The target is bacterial L-rhamnose mutarotase.

Target sequence: MKRVGFTLKVKPELIEEYKAHHANVWPEMLDALRRHGWHNYTLFMRDDGLLFGYVEVPESFEKALAGMATEEVNARWQAMMAPYFENLSGAYADQSMVQLEEVFHLD

Starting binder sequence: GKYKKISKDEAEELKERLKKELSEDAIIVALPFEFDGKYIIQFFIQEGDEEPFFIFRLVKKGDSLDDILEDVLEKIRNGNKSFFAI

A model of the two together, with the target as the first chain:
Amino acid sequence: MKRVGFTLKVKPELIEEYKAHHANVWPEMLDALRRHGWHNYTLFMRDDGLLFGYVEVPESFEKALAGMATEEVNARWQAMMAPYFENLSGAYADQSMVQLEEVFHLD
Amino acid sequence: GKYKKISKDEAEELKERLKKELSEDAIIVALPFEFDGKYIIQFFIQEGDEEPFFIFRLVKKGDSLDDILEDVLEKIRNGNKSFFAI
């Protein structure tokens, strides 16, 4: 398993609504994540909307993302969730998920 | 104002044409879908070792495949990208 850490930024004014969506994630979305090898997938959020993601995947995060890209349920989820995220550059739509370097691990 | 559905064959054509515009080794998934009464096409794009990204394009009545391809290429050129999140 490969460990993957990443960040995103949720608009501060939408944090409570973002959390509400994650209290009841669609069962078909959960099934899609399981089909494509998303294991121990956890999201943490700072009170300003900075979101930290952690996931374990069998090969690479890029292959796991490519797998999810074939799922219609994921496309619908992404379309629903897109308005919740800030542009990290502060400009139009030039935002990326920032993958983080692993600097320490203890089994 | 109304939207039109993209067929799987049309999505495959867009994928192949986009791959020719970007690079032969690009990984591209083109997925048409319906959400909230609208027809949308999602592209997943990974060129070489670069970070993958998504482009979402609303499909309106009157759009040709050429219109969609040109707009997607413009979005890529301008850095107008979306990212996976749950």

All structures and binding effects here are computed predictions, not experimental measurements.

## What if binder Phe35 and Phe84 both become Val?

Predicted binding is far weaker than at the start. On the binder's first strand, Phe35 rests against target Arg76, Ala79 and Met80, whereas Val only grazes Arg76. In the binder's tail, residue 84 leaves target Trp38, Leu65 and Met68 for Met81, Ala82 and Phe85, and the pose shifts. Val may be too small at either site, and neither swap is kept.

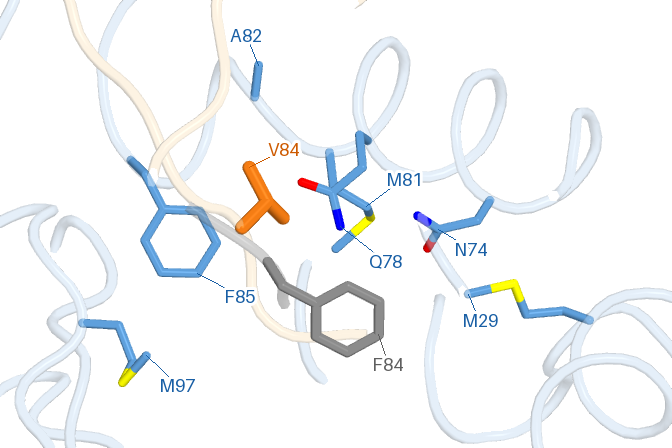
Phe84 to Val near target Gln78, Met81 and Phe85, with the old side chain gray, the new orange and target residues blue. Each close-up shows one of several predicted models, with close polar atoms joined by dashes; the text counts only contacts that most of the models share.

## How do Pro52 to His and Ile86 to Trp fare?

The design ranks about the same and is set aside. Binder loop residue 52 trades target Glu62 for Leu65. At the binder's tip, Trp86 hydrogen-bonds to target Asn74 and takes over Trp38, Leu65 and Met68 from binder Phe84, so gains and losses may cancel.

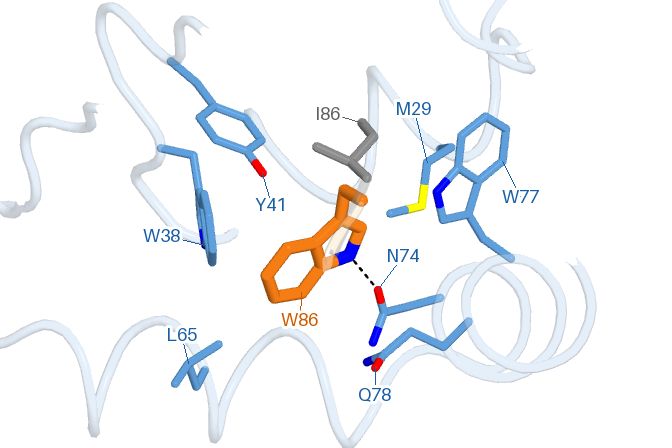
Ile86 to Trp among target Trp38, Leu65 and Asn74.

## What about Ile27 to Glu with Phe35 to Glu?

This design ranks far worse than the start. Binder Ile27 has no steady partner, and Glu27 only brushes target Ala66. Binder Glu35 hardly reaches target Arg76 and Ala79 and loses Met80. Although Glu could pair with Arg, this helical patch seems to prefer a broad nonpolar ring.

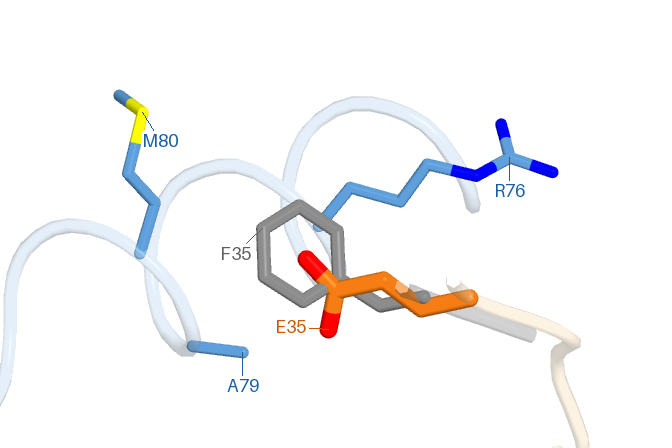
Phe35 to Glu beside target Arg76, Ala79 and Met80.

## What do Phe33 to Leu and Phe84 to Tyr do?

The modelled interaction gets far weaker. Originally, binder Phe33 covers target Glu72, Ala75, Arg76 and Ala79, while binder Phe84 nestles against target Trp38, Leu65 and Met68. The variant cannot be placed reliably on the target, so its contacts offer no explanation.

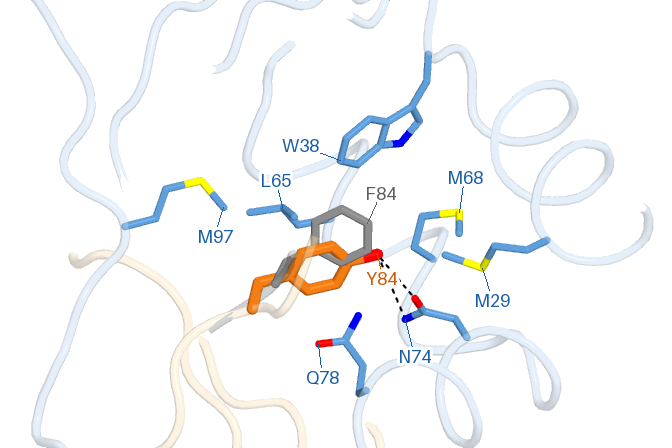
Phe84 to Tyr with target Trp38, Leu65 and Met68.

## And Phe44 to Ile with Phe84 to Ala?

Predicted binding is again far weaker. Binder Phe44, on the second strand, normally lies against target Leu65, Ala66 and Ala69, and shares Leu65 with binder Phe84. Removing both rings probably strips away hydrophobic packing, though the new arrangement is too uncertain to confirm this.

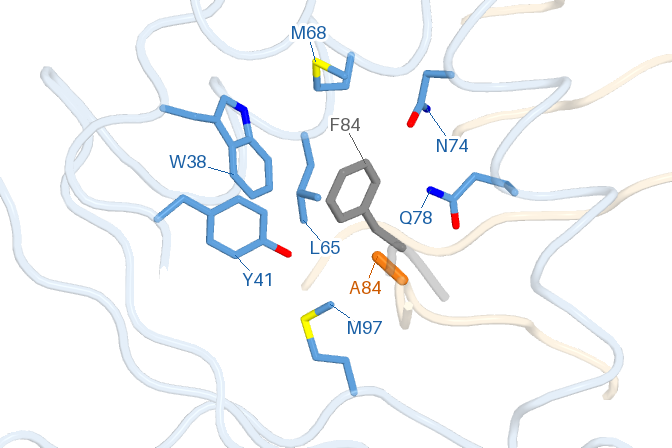
Phe84 to Ala, laid onto the earlier design's pose, near target Trp38, Leu65 and Met68.

## What comes of Phe83 to Tyr and Ile86 to Phe?

The pair is predicted to weaken binding. Binder Phe83 lies along target Gln95, Ser96 and Met97, but Tyr merely skims Gln78 and Ser96. Binder residue 86 keeps its backbone hydrogen bonds to target Tyr18 and His22 and gains Trp38, yet loses Met29, Leu43 and Trp77. Either swap could be responsible.

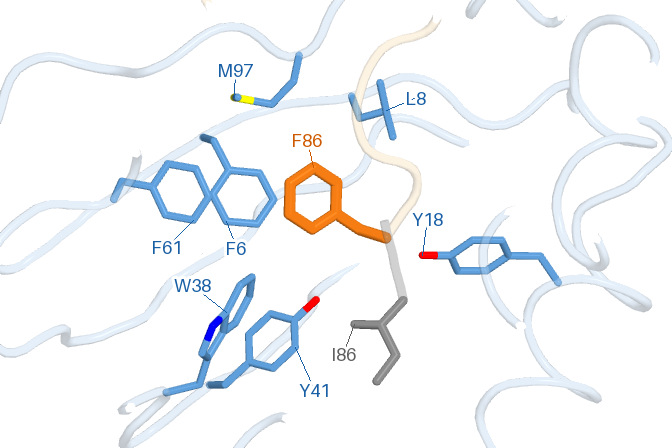
Ile86 to Phe among target Tyr18, Trp38 and Tyr41.

## Does Glu51 to Asp matter?

Predicted binding is essentially unchanged, and Glu stays. Binder Glu51 sits in a loop, just grazing target Met97 and Gln99. The shorter Asp lies near the similarly negative target Glu62, and binder Phe84 loses target Met68, both at little apparent cost.

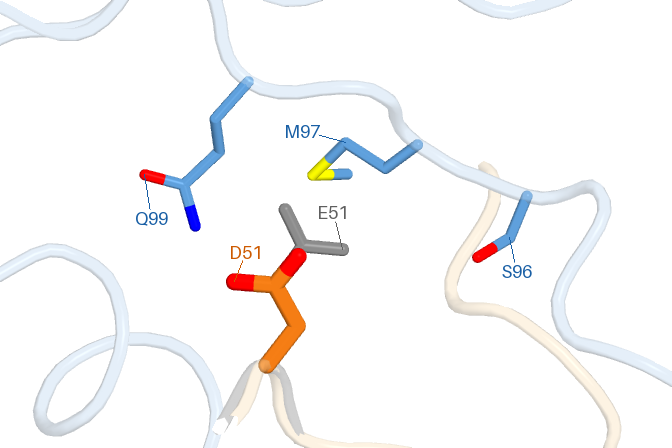
Glu51 to Asp with target Ser96, Met97 and Gln99.

## What does Phe83 to Pro do?

The design ranks worse. Pro keeps target Ser96 and adds Leu8 but gives up Gln95 and Met97, while binder Ile86 loses target Leu43. Its small ring and constrained backbone may fit this version of the tail poorly.

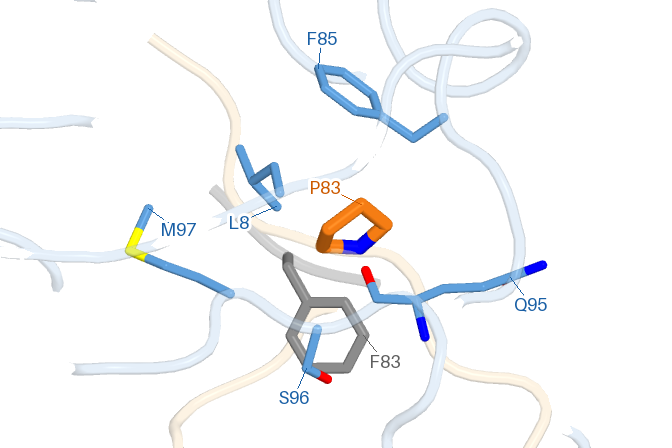
Phe83 to Pro near target Leu8, Ser96 and Met97.

## How about Val29 to Trp with Phe84 to His?

The modelled interaction becomes far weaker. Binder Val29 meets target Ala69 and Thr70, but the bulkier Trp retains only Thr70. Binder His84 keeps just target Gln78, losing Trp38, Leu65, Met68 and Asn74. A polar ring may suit that largely oily site badly, though the swaps' effects cannot be separated.

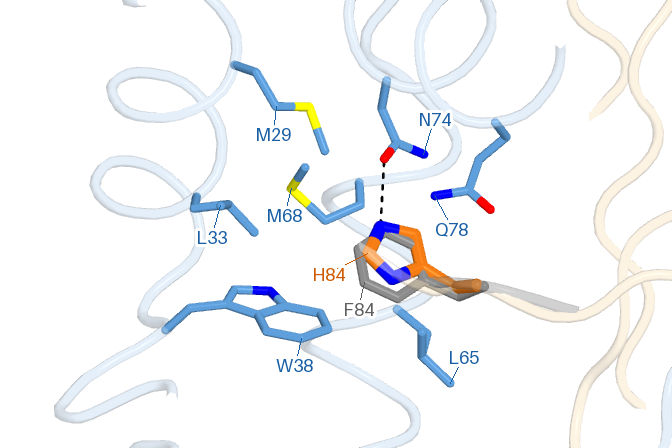
Phe84 to His near target Trp38, Leu65 and Gln78.

## What follows from Phe35 to Leu and Phe54 to Val?

Predicted binding is weaker. Binder Leu35 loses target Met80 and scarcely meets Arg76 and Ala79. On the third strand, binder Val54 loses Phe's contact with target Ala69. Both replacements are hydrophobic, which suggests that reach and shape also matter.

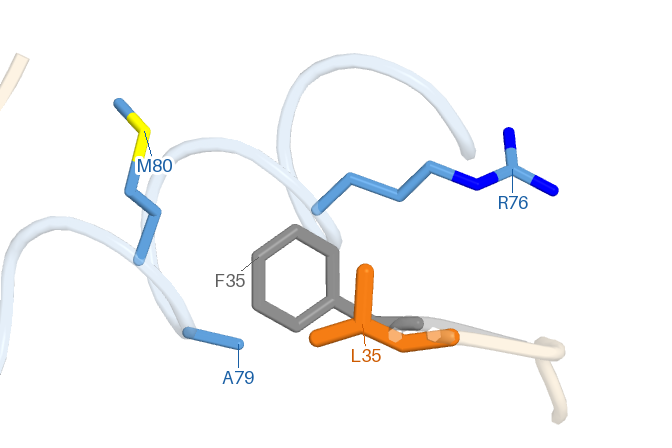
Phe35 to Leu beside target Arg76, Ala79 and Met80.

## What happens with Ile86 to Met?

This swap is predicted to strengthen binding, and the result replaces the start as the best design so far. Met keeps target Tyr41 and Trp77 and exchanges packing against Met29 and Leu43 for His22, Val25 and Leu33. Its backbone hydrogen-bonds to target Trp77 in place of Tyr18, while retaining His22. The flexible, unbranched side chain may let the tip settle more comfortably into this pocket.

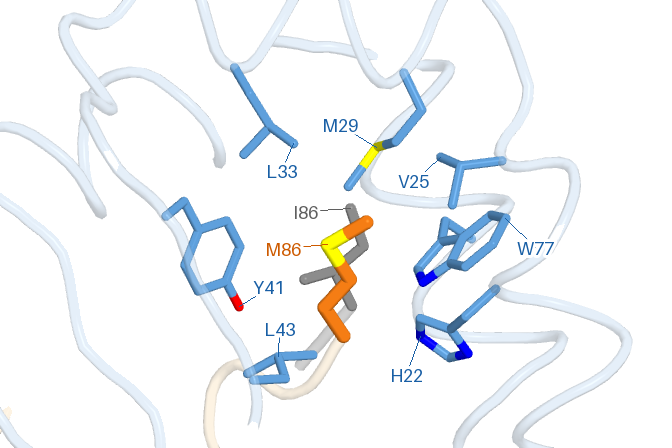
Ile86 to Met among target His22, Val25, Leu33 and Trp77.

## What about Met86 to Phe?

The design ranks worse than the Met86 version. Phe reaches target Phe6, Leu8, Trp38 and Phe61, among others, but leaves Val25, Leu33 and Trp77, and its backbone bonds to Tyr18 again. How the tip sits seems more important than added hydrophobic contact.

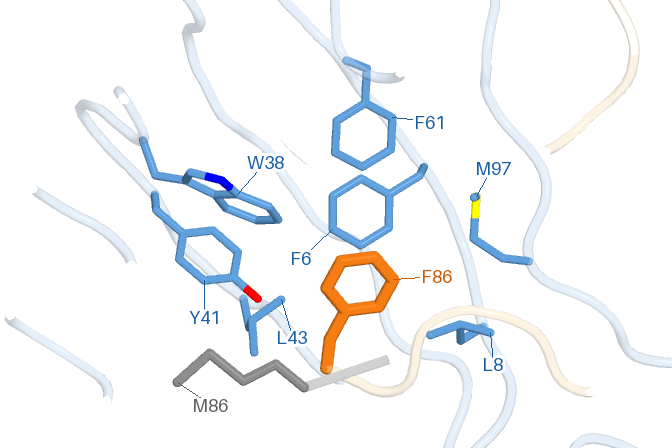
Met86 to Phe among target Phe6, Leu8, Trp38 and Phe61.

## Does Ala85 to Leu change anything?

The design ranks about level with the best so far, so Ala stays. Leu preserves contact with target Leu8 and Phe85 and the backbone hydrogen bond to Gln78, while adding Met81 and Ala82. There appears to be room for bulk here but little reward.

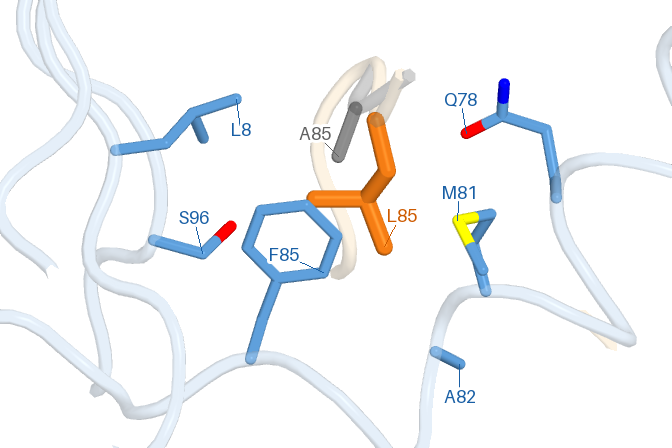
Ala85 to Leu near target Met81, Ala82 and Phe85.

## How do Glu51 to Asp and Met86 to His fare?

The modelled interaction gets stronger, and both swaps carry forward. Binder His86 keeps the backbone bonds to target His22 and Trp77, sits against Met29, Trp38 and Tyr41, and adds hydrogen bonds to Tyr41 and Asn74. Binder Phe84 moves from target Trp38 and Gln78 to Phe6 and Leu8, and binder Gln42 gains a hydrogen bond to target Gln78.

Binder Asp51 again lies near target Glu62. Since that swap made little difference alone, His is the likelier contributor, perhaps by satisfying the pocket's polar groups, but it is not tested separately.

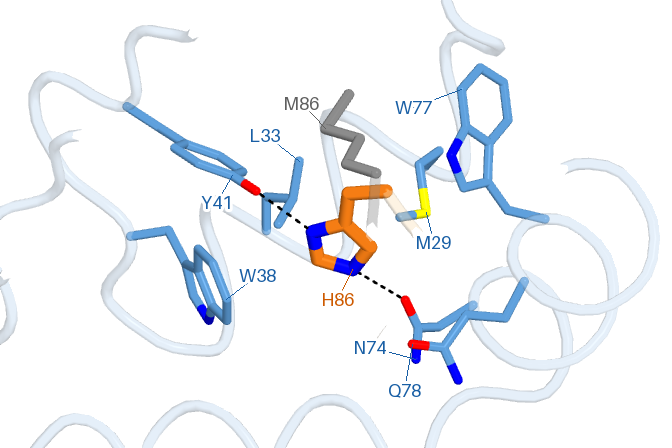
Met86 to His among target Trp38, Tyr41, Asn74 and Trp77.

## What does Phe83 to Pro do alongside His86?

Predicted binding holds about steady, and the swap is not adopted. In the best design so far, binder Phe83 contacts only target Met97, which Pro keeps while adding Leu8 and Ser96. This swap ranked worse with binder Ile86, so its cost seems to depend on how the rest of the tail sits.

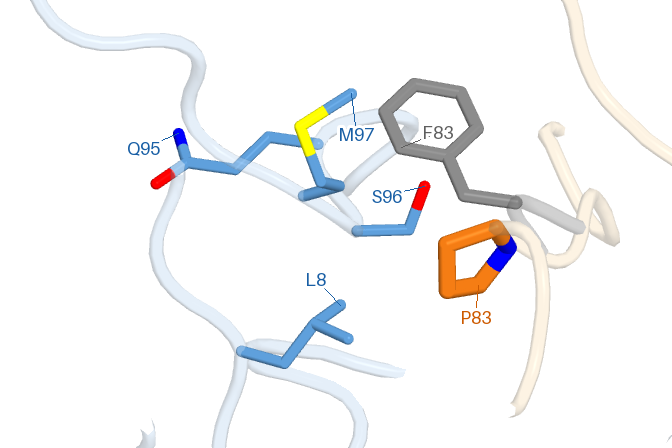
Phe83 to Pro with target Leu8, Gln95, Ser96 and Met97.

## What about Leu31 to Phe with Phe56 to Met?

The design ranks far worse than the best so far. Binder residue 31 keeps target Glu72 but trades Thr70 and Glu71 for Ala75. Binder Met56 settles against target Gln78 and Ala79, where Phe made only glancing contact with the helix. Meanwhile, binder Gln42 loses its hydrogen bond to the backbone of target Ala69, suggesting that the pair disturbs the sheet's fit.

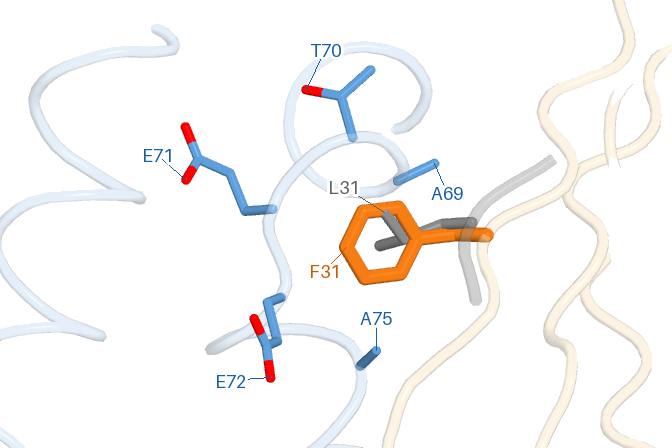
Leu31 to Phe beside target Thr70, Glu71, Glu72 and Ala75.

## What is the effect of Gln42 to Phe?

It is predicted to weaken binding, so Gln stays. Phe still contacts target Ala69 and Ala75, but its ring cannot form Gln's hydrogen bonds to the Ala69 backbone and Gln78. Binder Leu31 also loses target Thr70. This spot appears to need a polar partner despite its hydrophobic neighbors.

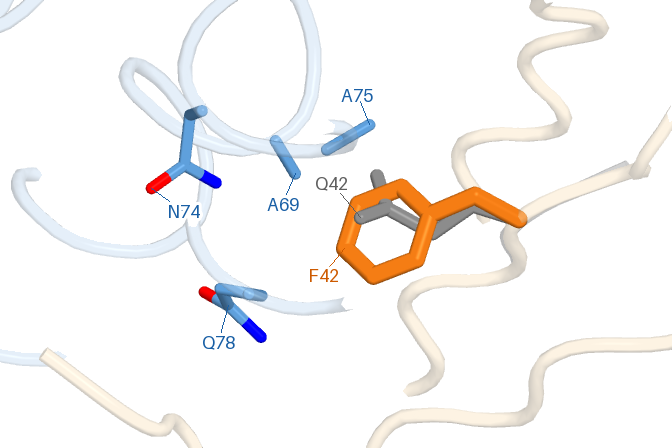
Gln42 to Phe near target Ala69, Ala75 and Gln78.

## What does this target want from a binder?

The best design overall carries Glu51 to Asp and Ile86 to His. It ranks better than the start, and its interface is confidently predicted.

Final binder sequence: GKYKKISKDEAEELKERLKKELSEDAIIVALPFEFDGKYIIQFFIQEGDEDPFFIFRLVKKGDSLDDILEDVLEKIRNGNKSFFAH

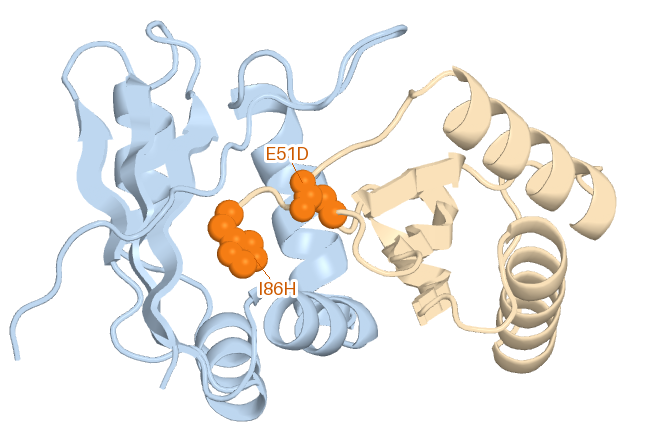
The final complex, with the target pale blue, the binder pale orange and side chains that differ from the start as orange spheres.

The predictions favor a tail whose last residue, 86, forms backbone hydrogen bonds to target His22 and Trp77. Met and His both do so, and His also bonds to target Tyr41 and Asn74, whereas Phe ranks worse. Binder position 84 favors Phe against the hydrophobic surface around target Leu65. Every design replacing it ranks far worse, though each includes another swap. Binder positions 51 and 85 tolerate the swaps tried, while Pro83 depends on context.

On the binder's sheet, the predictions favor Gln42 for its hydrogen bonds, surrounded by Val29, Leu31 and Phe at 33, 35, 44 and 54, which cover the target from Leu65 to Met80. Evidence for those hydrophobic residues comes from paired swaps, but it argues against shrinking the rings, introducing charge among them, or enlarging positions 29 and 31.